Changing a minibinder against a Paenibacillus AraC/XylS-type protein

The target is an HTH araC/xylS-type domain-containing protein from Paenibacillus, and the sequence used here may be just one domain of it. The site is a mostly helical surface in its N-terminal part, and the binder is a helical minibinder of 94 residues.

Target sequence: MTGQSSLRRSIEQSVVPALSARDRFRLVIRYMEDNMGEKLTRQQLAGLLFLHPSYFNRAFKQVYGMSSIQMLRTLRLRRAVQLLEESDHTLEQIAAACGFGEANYFNKVFKERAGQTPGEYRNRMNLNRSVNE

Starting binder: SPKARKLIKELIKAASKLEKSPDAPKDMKRALRRFIRRLRRILRSSGKHTQAQLAKMIAAAIAAVLKELMRKGVSANHTALVIYTIKRKTAQAN

All structures and binding effects here are computed, not measured, and reflect how a structure prediction model judges the interface.

At the start, the binder's first and third helices meet the target's N-terminal helix around Leu7 and Ile11, and the third continues past target Val15, Ala18 and Leu19. The fourth helix lies across target Leu27, Tyr31, Leu48 and Phe50. Every change is made in the binder, and each design is built from and compared with the template, the best design up to that point.

The first design carries Lys87Leu, in the fourth helix, and predicted binding is improved. Lysine lies against target Gly47 and Phe50 and hydrogen bonds to the Gly47 backbone. Leucine gives up the bond but keeps both neighbors. A nonpolar side chain probably suits the face of Phe50 better than a charged one, which is costly to shield from water. This design becomes the template.

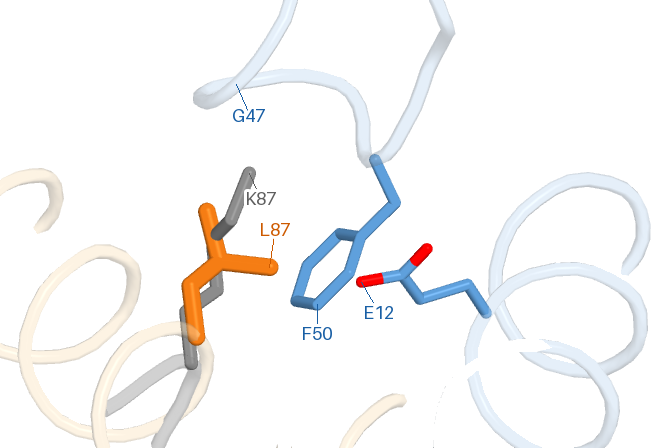
Lys87Leu beside target Glu12, Gly47 and Phe50, with the old side chain in gray, the new one in orange and target residues in blue. In every panel, a dashed line is a polar contact in that particular model; the discussion ignores those that don't recur across predictions.

With Tyr84Phe, also in the fourth helix, predicted binding is essentially unchanged. Tyrosine hydrogen bonds to the backbone of target Gln44 and rests on Leu48. Phenylalanine, lacking the hydroxyl, sits among target Tyr31, Gln44 and Leu48. Either the bond is worth little or the wider ring contact makes up for it. The template keeps its tyrosine.

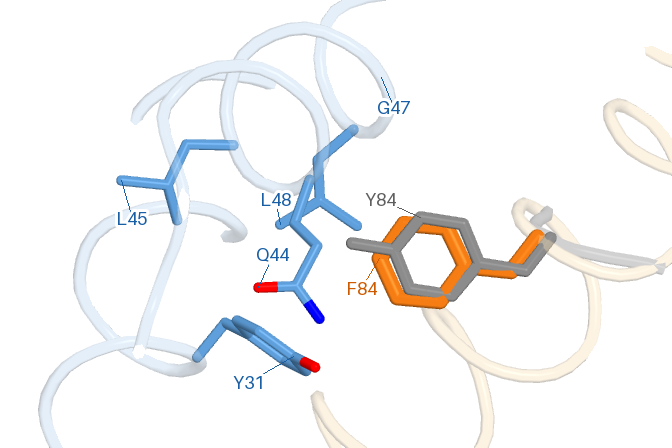
Tyr84Phe with target Tyr31, Gln44 and Leu48.

Thr79Ile, in the same helix, makes the design much less likely to bind, by the model. Both side chains touch target Leu27, but elsewhere binder Ala4 leaves target Leu7 and binder Leu87 leaves target Gly47. Isoleucine looks like a natural partner for a leucine, yet its extra bulk may shift the binder as a whole.

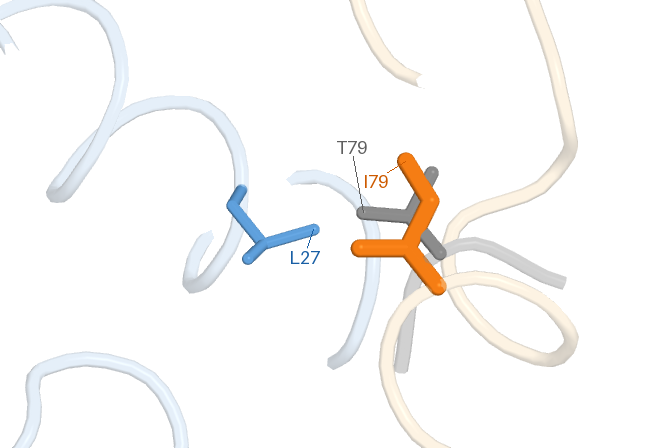
Thr79Ile next to target Leu27.

Asn77Thr, Thr90Trp and Ala93Phe, spread along the fourth helix, are together computed to be strongly unfavorable. In the template, Asn77 hydrogen bonds to target Asn35, Thr90 meets target Arg8, and Ala93 grazes target Leu7. The changed binder cannot be placed with confidence. A lost bond or crowding by the large rings could be responsible, and the effects cannot be separated.

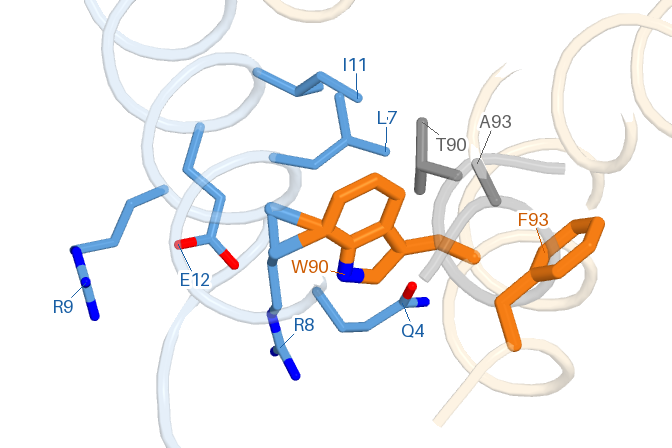
Thr90Trp and Ala93Phe near target Leu7, Arg8 and Ile11.

The design with Lys67His, in the third helix, is expected to be a far weaker binder. Lysine runs along target Leu19 and donates a hydrogen bond to the backbone of Ala18. Histidine only brushes Leu19 and makes no such bond, probably because its short, rigid side chain lacks the reach.

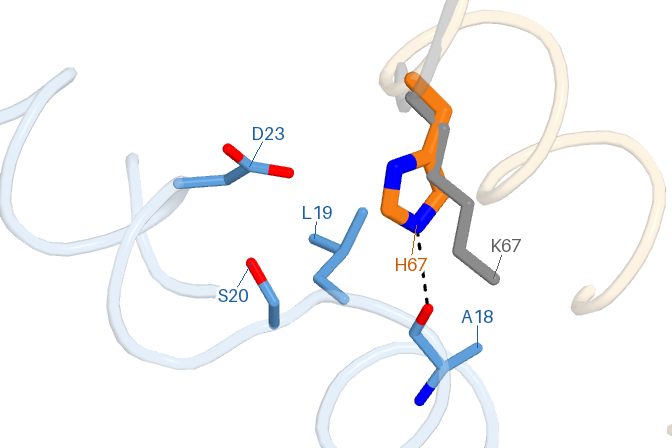
Lys67His beside target Ala18 and Leu19.

Ala59His, earlier in the third helix, sharply reduces predicted binding. Alanine fits against target Ile11 and Ser14, whereas with histidine the model finds no reliable arrangement of the complex. The helices seem to approach closely here, leaving room for a methyl group but not for a polar ring.

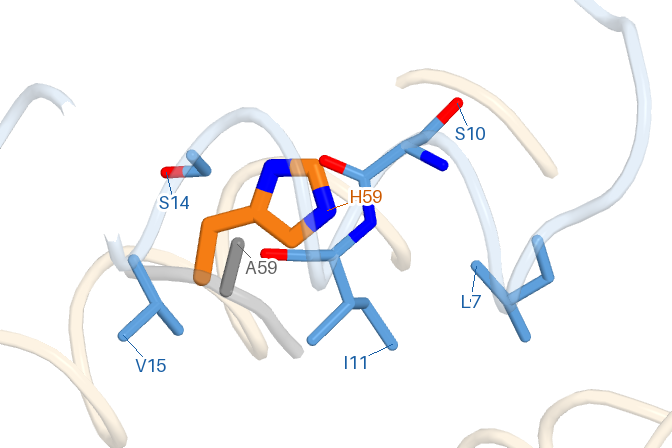
Ala59His facing target Ile11, Ser14 and Val15.

Back in the fourth helix, Tyr84Lys is computed to be very unfavorable. Lysine hydrogen bonds to target Tyr31, but tyrosine's bond to target Gln44 and its contact with Leu48 are gone. Binder Ala4 and Gln51 also slip off target Leu7. The new polar contact appears to be a poor substitute for a ring covering a leucine.

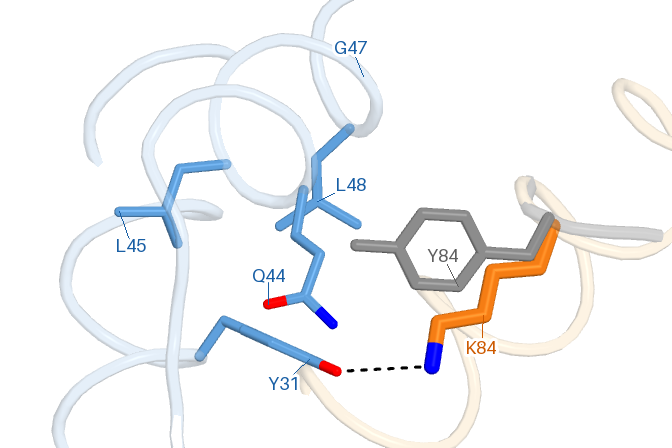
Tyr84Lys among target Tyr31, Gln44 and Leu48.

The next design combines Asn77Arg, Ile86Leu and Thr90Gln in the fourth helix, and the model finds it far less likely to bind. The original residues respectively bond to target Asn35, touch Phe50 and touch Arg8. With no trustworthy placement for the new binder, it is unclear whether the longer polar side chains or the different branching of leucine do the damage.

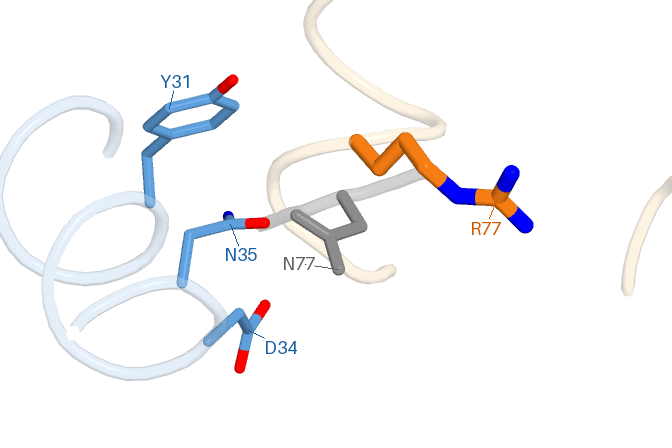
Asn77Arg near target Tyr31, Asp34 and Asn35.

For Ala4Leu, in the first helix, predicted binding is greatly reduced. Alanine sits against target Leu7, which the larger leucine only skims. The third helix also rearranges its contacts: binder Ala55 replaces Gln51 at target Leu7, binder Ile62 replaces Ile58 at target Ile11, and binder Ala59 trades target Ser14 for Ser10. This suggests that the added bulk slides the helices out of their earlier register.

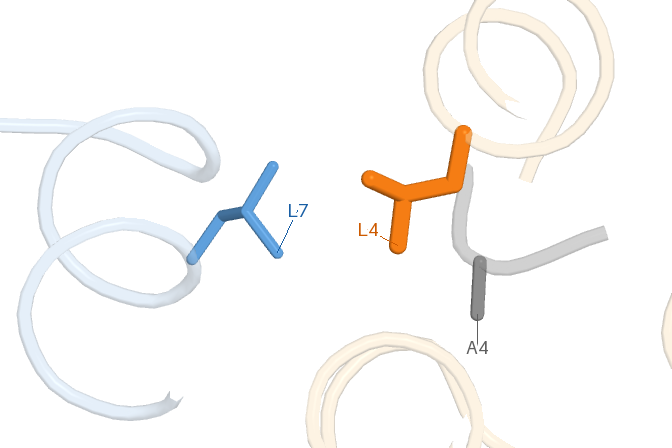
Ala4Leu next to target Leu7.

Asn94Lys, at the binder's C-terminal tip, gives what is expected to be a weaker binder. Asparagine's hydrogen bond to target Ser6 is replaced by a simple contact with target Gln4. Binder Ala4 also loses target Leu7, and binder Met70 loses target Asp23. The short amide may help settle the end of the chain, though that does not readily explain the distant losses.

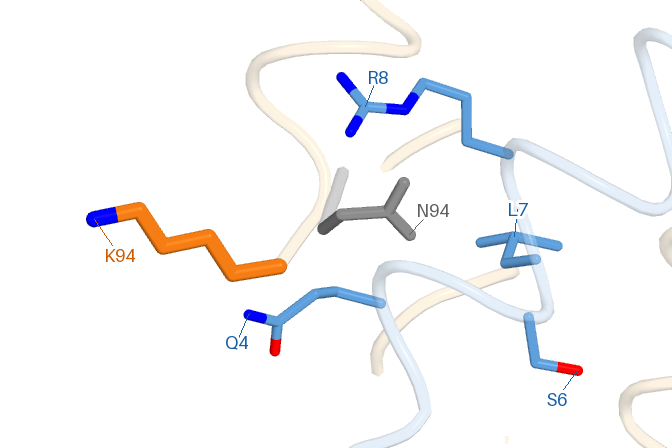
Asn94Lys near target Gln4 and Ser6.

Ala76Val, Thr79Phe and Tyr84Trp enlarge fourth-helix side chains all at once, and predicted binding drops steeply. In the template, Ala76 lies against target Arg30 and Tyr31, Thr79 against Leu27, and Tyr84 against Leu48 while bonding to Gln44. The new complex is too uncertain to read. Overfilling this face is a plausible cause, but no single change can be blamed.

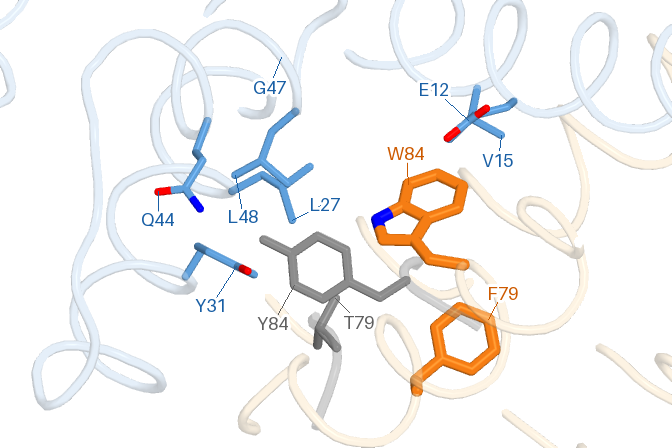
Tyr84Trp and Thr79Phe with target Leu27, Tyr31, Gln44 and Leu48.

Ala55Met in the third helix, with Ile83Phe and Leu87Gly in the fourth, is computed to be highly unfavorable. Ala55 lightly touches target Leu7, Ser10 and Ile11, Ile83 meets target Leu48 and Phe50, and Leu87 covers target Gly47 and Phe50. No dependable binding geometry emerges after the changes. Methionine and phenylalanine may crowd their sites, while glycine removes a nonpolar side chain and tends to destabilize helices.

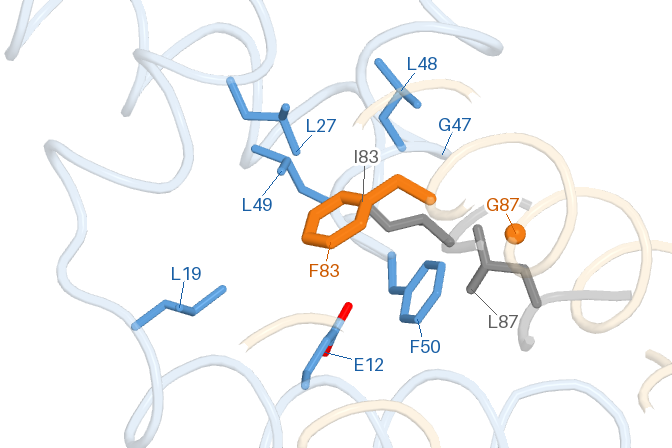
Ile83Phe and Leu87Gly around target Gly47, Leu48 and Phe50.

With Tyr84Thr, the binder is much less likely to bind, by the model. Threonine makes no lasting contact with the target and seems too short to reach Gln44 and Leu48 as tyrosine does. Binder Met70 gains target Leu27, but binder Lys67 loses its bond to the target's Ala18 backbone, so the disturbance extends to the third helix.

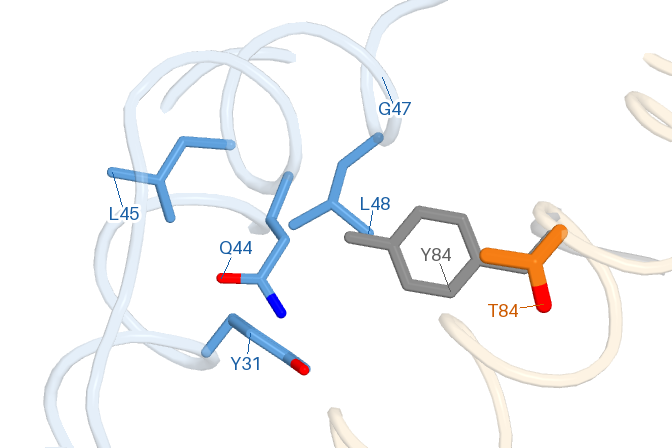
Tyr84Thr opposite target Tyr31, Gln44 and Leu48.

Leu7Trp, in the binder's first helix, reduces predicted binding. The leucine touches the target's own Leu7, and tryptophan keeps that contact and adds target Ile11. However, binder Ala4 and Gln51 both lose hold of target Leu7. The large ring apparently gains surface at its neighbors' expense.

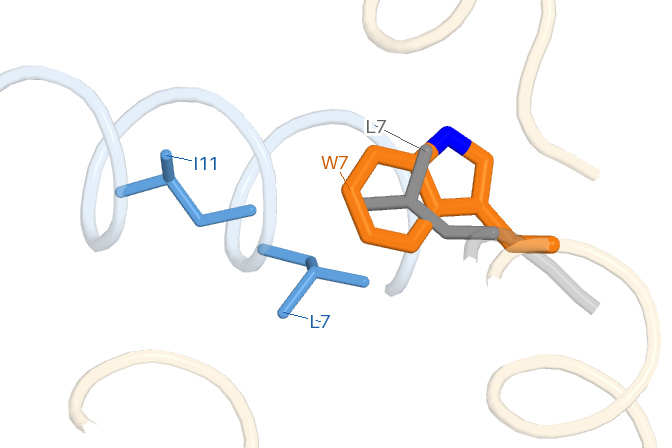
Binder Leu7Trp against target Leu7 and Ile11.

Leu81Ala, Tyr84Phe and Thr90Leu, all in the fourth helix, yield a design expected to be a stronger binder. Position 81 has no consistent target contact before or after. Phe84 again exchanges the bond to target Gln44 for ring contacts with Tyr31, Gln44 and Leu48. Leu90 keeps threonine's contact with target Arg8 and also reaches Ile11, extending the nonpolar interface. Since Tyr84Phe alone is neutral, the gain probably involves the other changes, but neither is tested separately. The whole set is carried into the template.

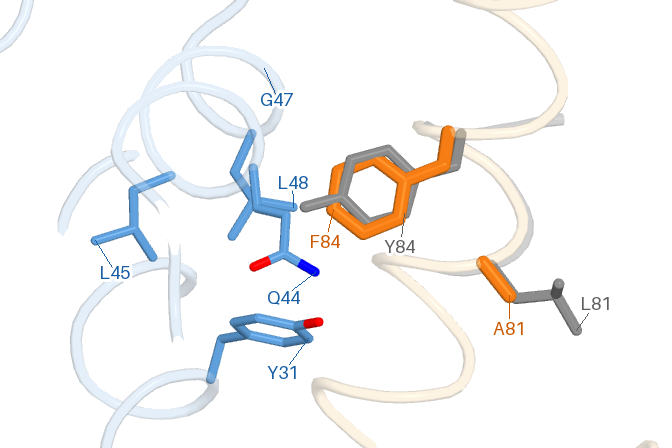
Tyr84Phe and Leu81Ala, with target Tyr31, Gln44 and Leu48.

Ile58Val and Ala63Lys in the third helix, plus Leu87Asn in the fourth, leave predicted binding far lower. Valine retains the contact with target Ile11. Lys63 leans on target Ala18, where alanine only grazed Ala18 and Leu19, and binder Lys67 loses its bond to that backbone. Asn87 bonds to the backbone of target Gly47 and still touches Phe50, but is polar where leucine is not. Either interference with Lys67 or polarity beside Phe50 could contribute.

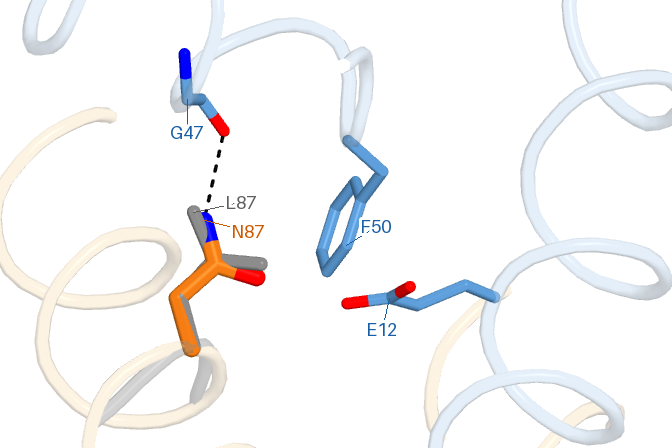
Leu87Asn beside target Gly47 and Phe50.

Lys67Arg, in the third helix, leaves the design about as likely to bind, by the model. Arginine preserves the hydrogen bond to the backbone of target Ala18, although the contact with Leu19 drops away. Set beside the histidine result, this suggests that a long donor able to reach the backbone is what counts. Lysine stays in the template.

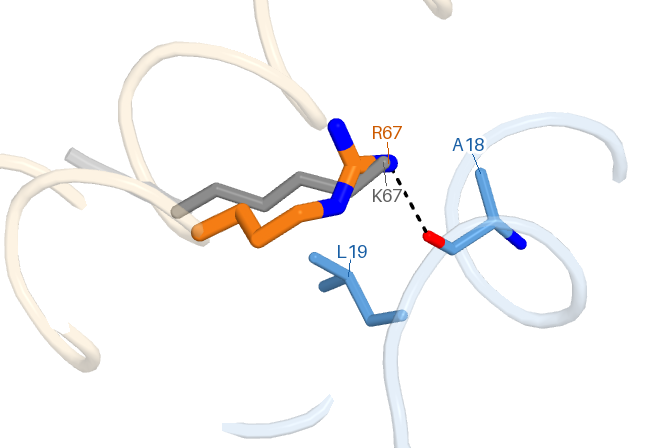
Lys67Arg with target Ala18 and Leu19.

The combination of Ala63Leu in the third helix, Leu87Arg in the fourth and Asn94Lys at the tip is expected to bind much more weakly. Leu63 makes fuller contact than alanine with target Ala18 and Leu19, while binder Lys67 loses both and binder Met70 leaves target Asp23. Arg87 still touches target Gly47 and Phe50 but brings positive charge close to target Arg8. Lys94 lacks the backbone bond that Asn94 makes to target Gln4 in this template. Crowding, repulsion and a loose tip may all play a part.

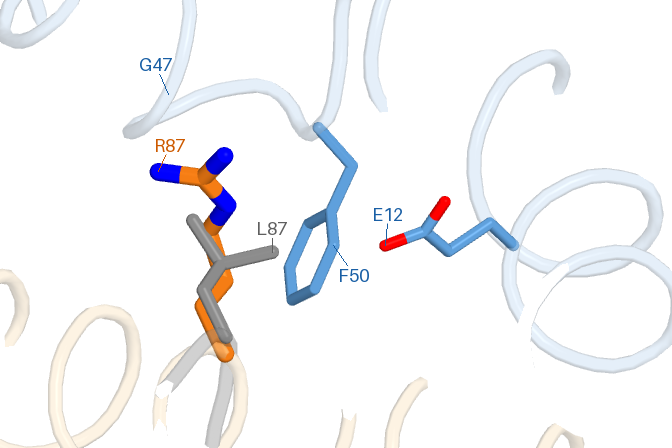
Leu87Arg near target Glu12, Gly47 and Phe50.

Phe84Met, in the fourth helix, is computed to be unfavorable. Methionine keeps the contact with target Leu48 but gives up those with Tyr31 and Gln44. A flexible nonpolar chain seems to do only part of the job of a flat ring, so phenylalanine remains.

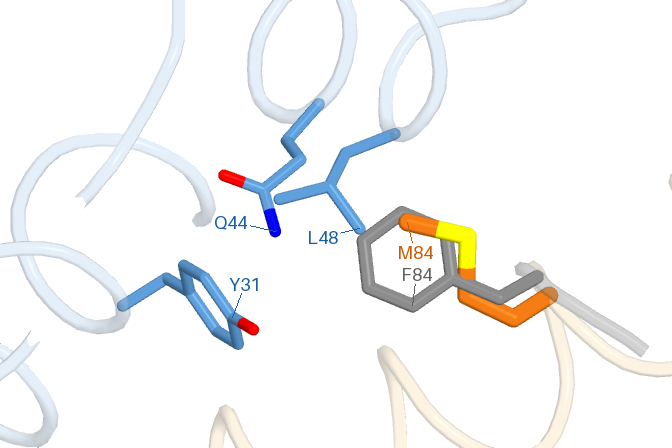
Phe84Met among target Tyr31, Gln44 and Leu48.

The best design overall carries Leu81Ala, Tyr84Phe, Lys87Leu and Thr90Leu, all in the fourth helix. It is expected to be a far stronger binder than the starting design, and its modelled interface is confident.

Final binder: SPKARKLIKELIKAASKLEKSPDAPKDMKRALRRFIRRLRRILRSSGKHTQAQLAKMIAAAIAAVLKELMRKGVSANHTAAVIFTILRKLAQAN

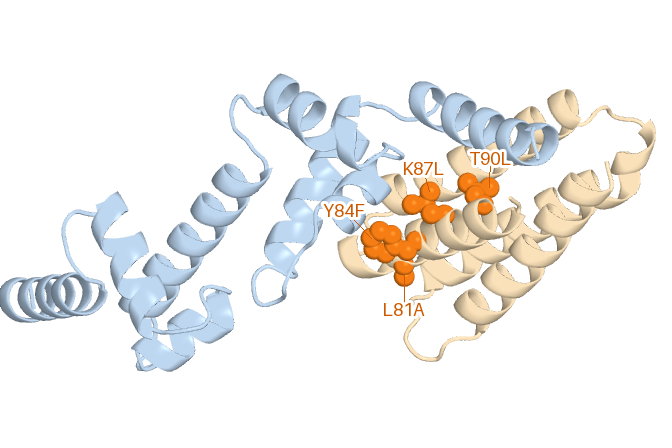
The final complex, with the target in pale blue, the binder in pale orange and the side chains that differ from the start as orange spheres.

For this target, the predictions favor a fourth helix with a well-fitted nonpolar face. Binder position 84 prefers phenylalanine or tyrosine over target Leu48, with methionine falling short and lysine or threonine faring much worse. Position 87 prefers leucine to lysine beside target Gly47 and Phe50, even at the cost of a hydrogen bond. Leu90, reaching target Arg8 and Ile11, is supported only as part of a combination. Binder Ile58, Ile62, Leu66 and Ile83 supply further nonpolar contact with target Ile11, Val15, Leu19, Leu48 and Phe50, though none is tested alone.

Among polar contacts, the predictions favor lysine or arginine at binder position 67, bonding to the target's Ala18 backbone, and asparagine over lysine at 94. The best design also retains the bond from binder Asn77 to target Asn35. The main thing to avoid is extra bulk where the fit is already close: larger side chains at binder Ala4, Leu7, Ala59 and Thr79 each lower predicted binding. Enlarging binder Ala63, next to Lys67, and placing positive charge near target Arg8 also look risky, although that evidence comes from combined changes.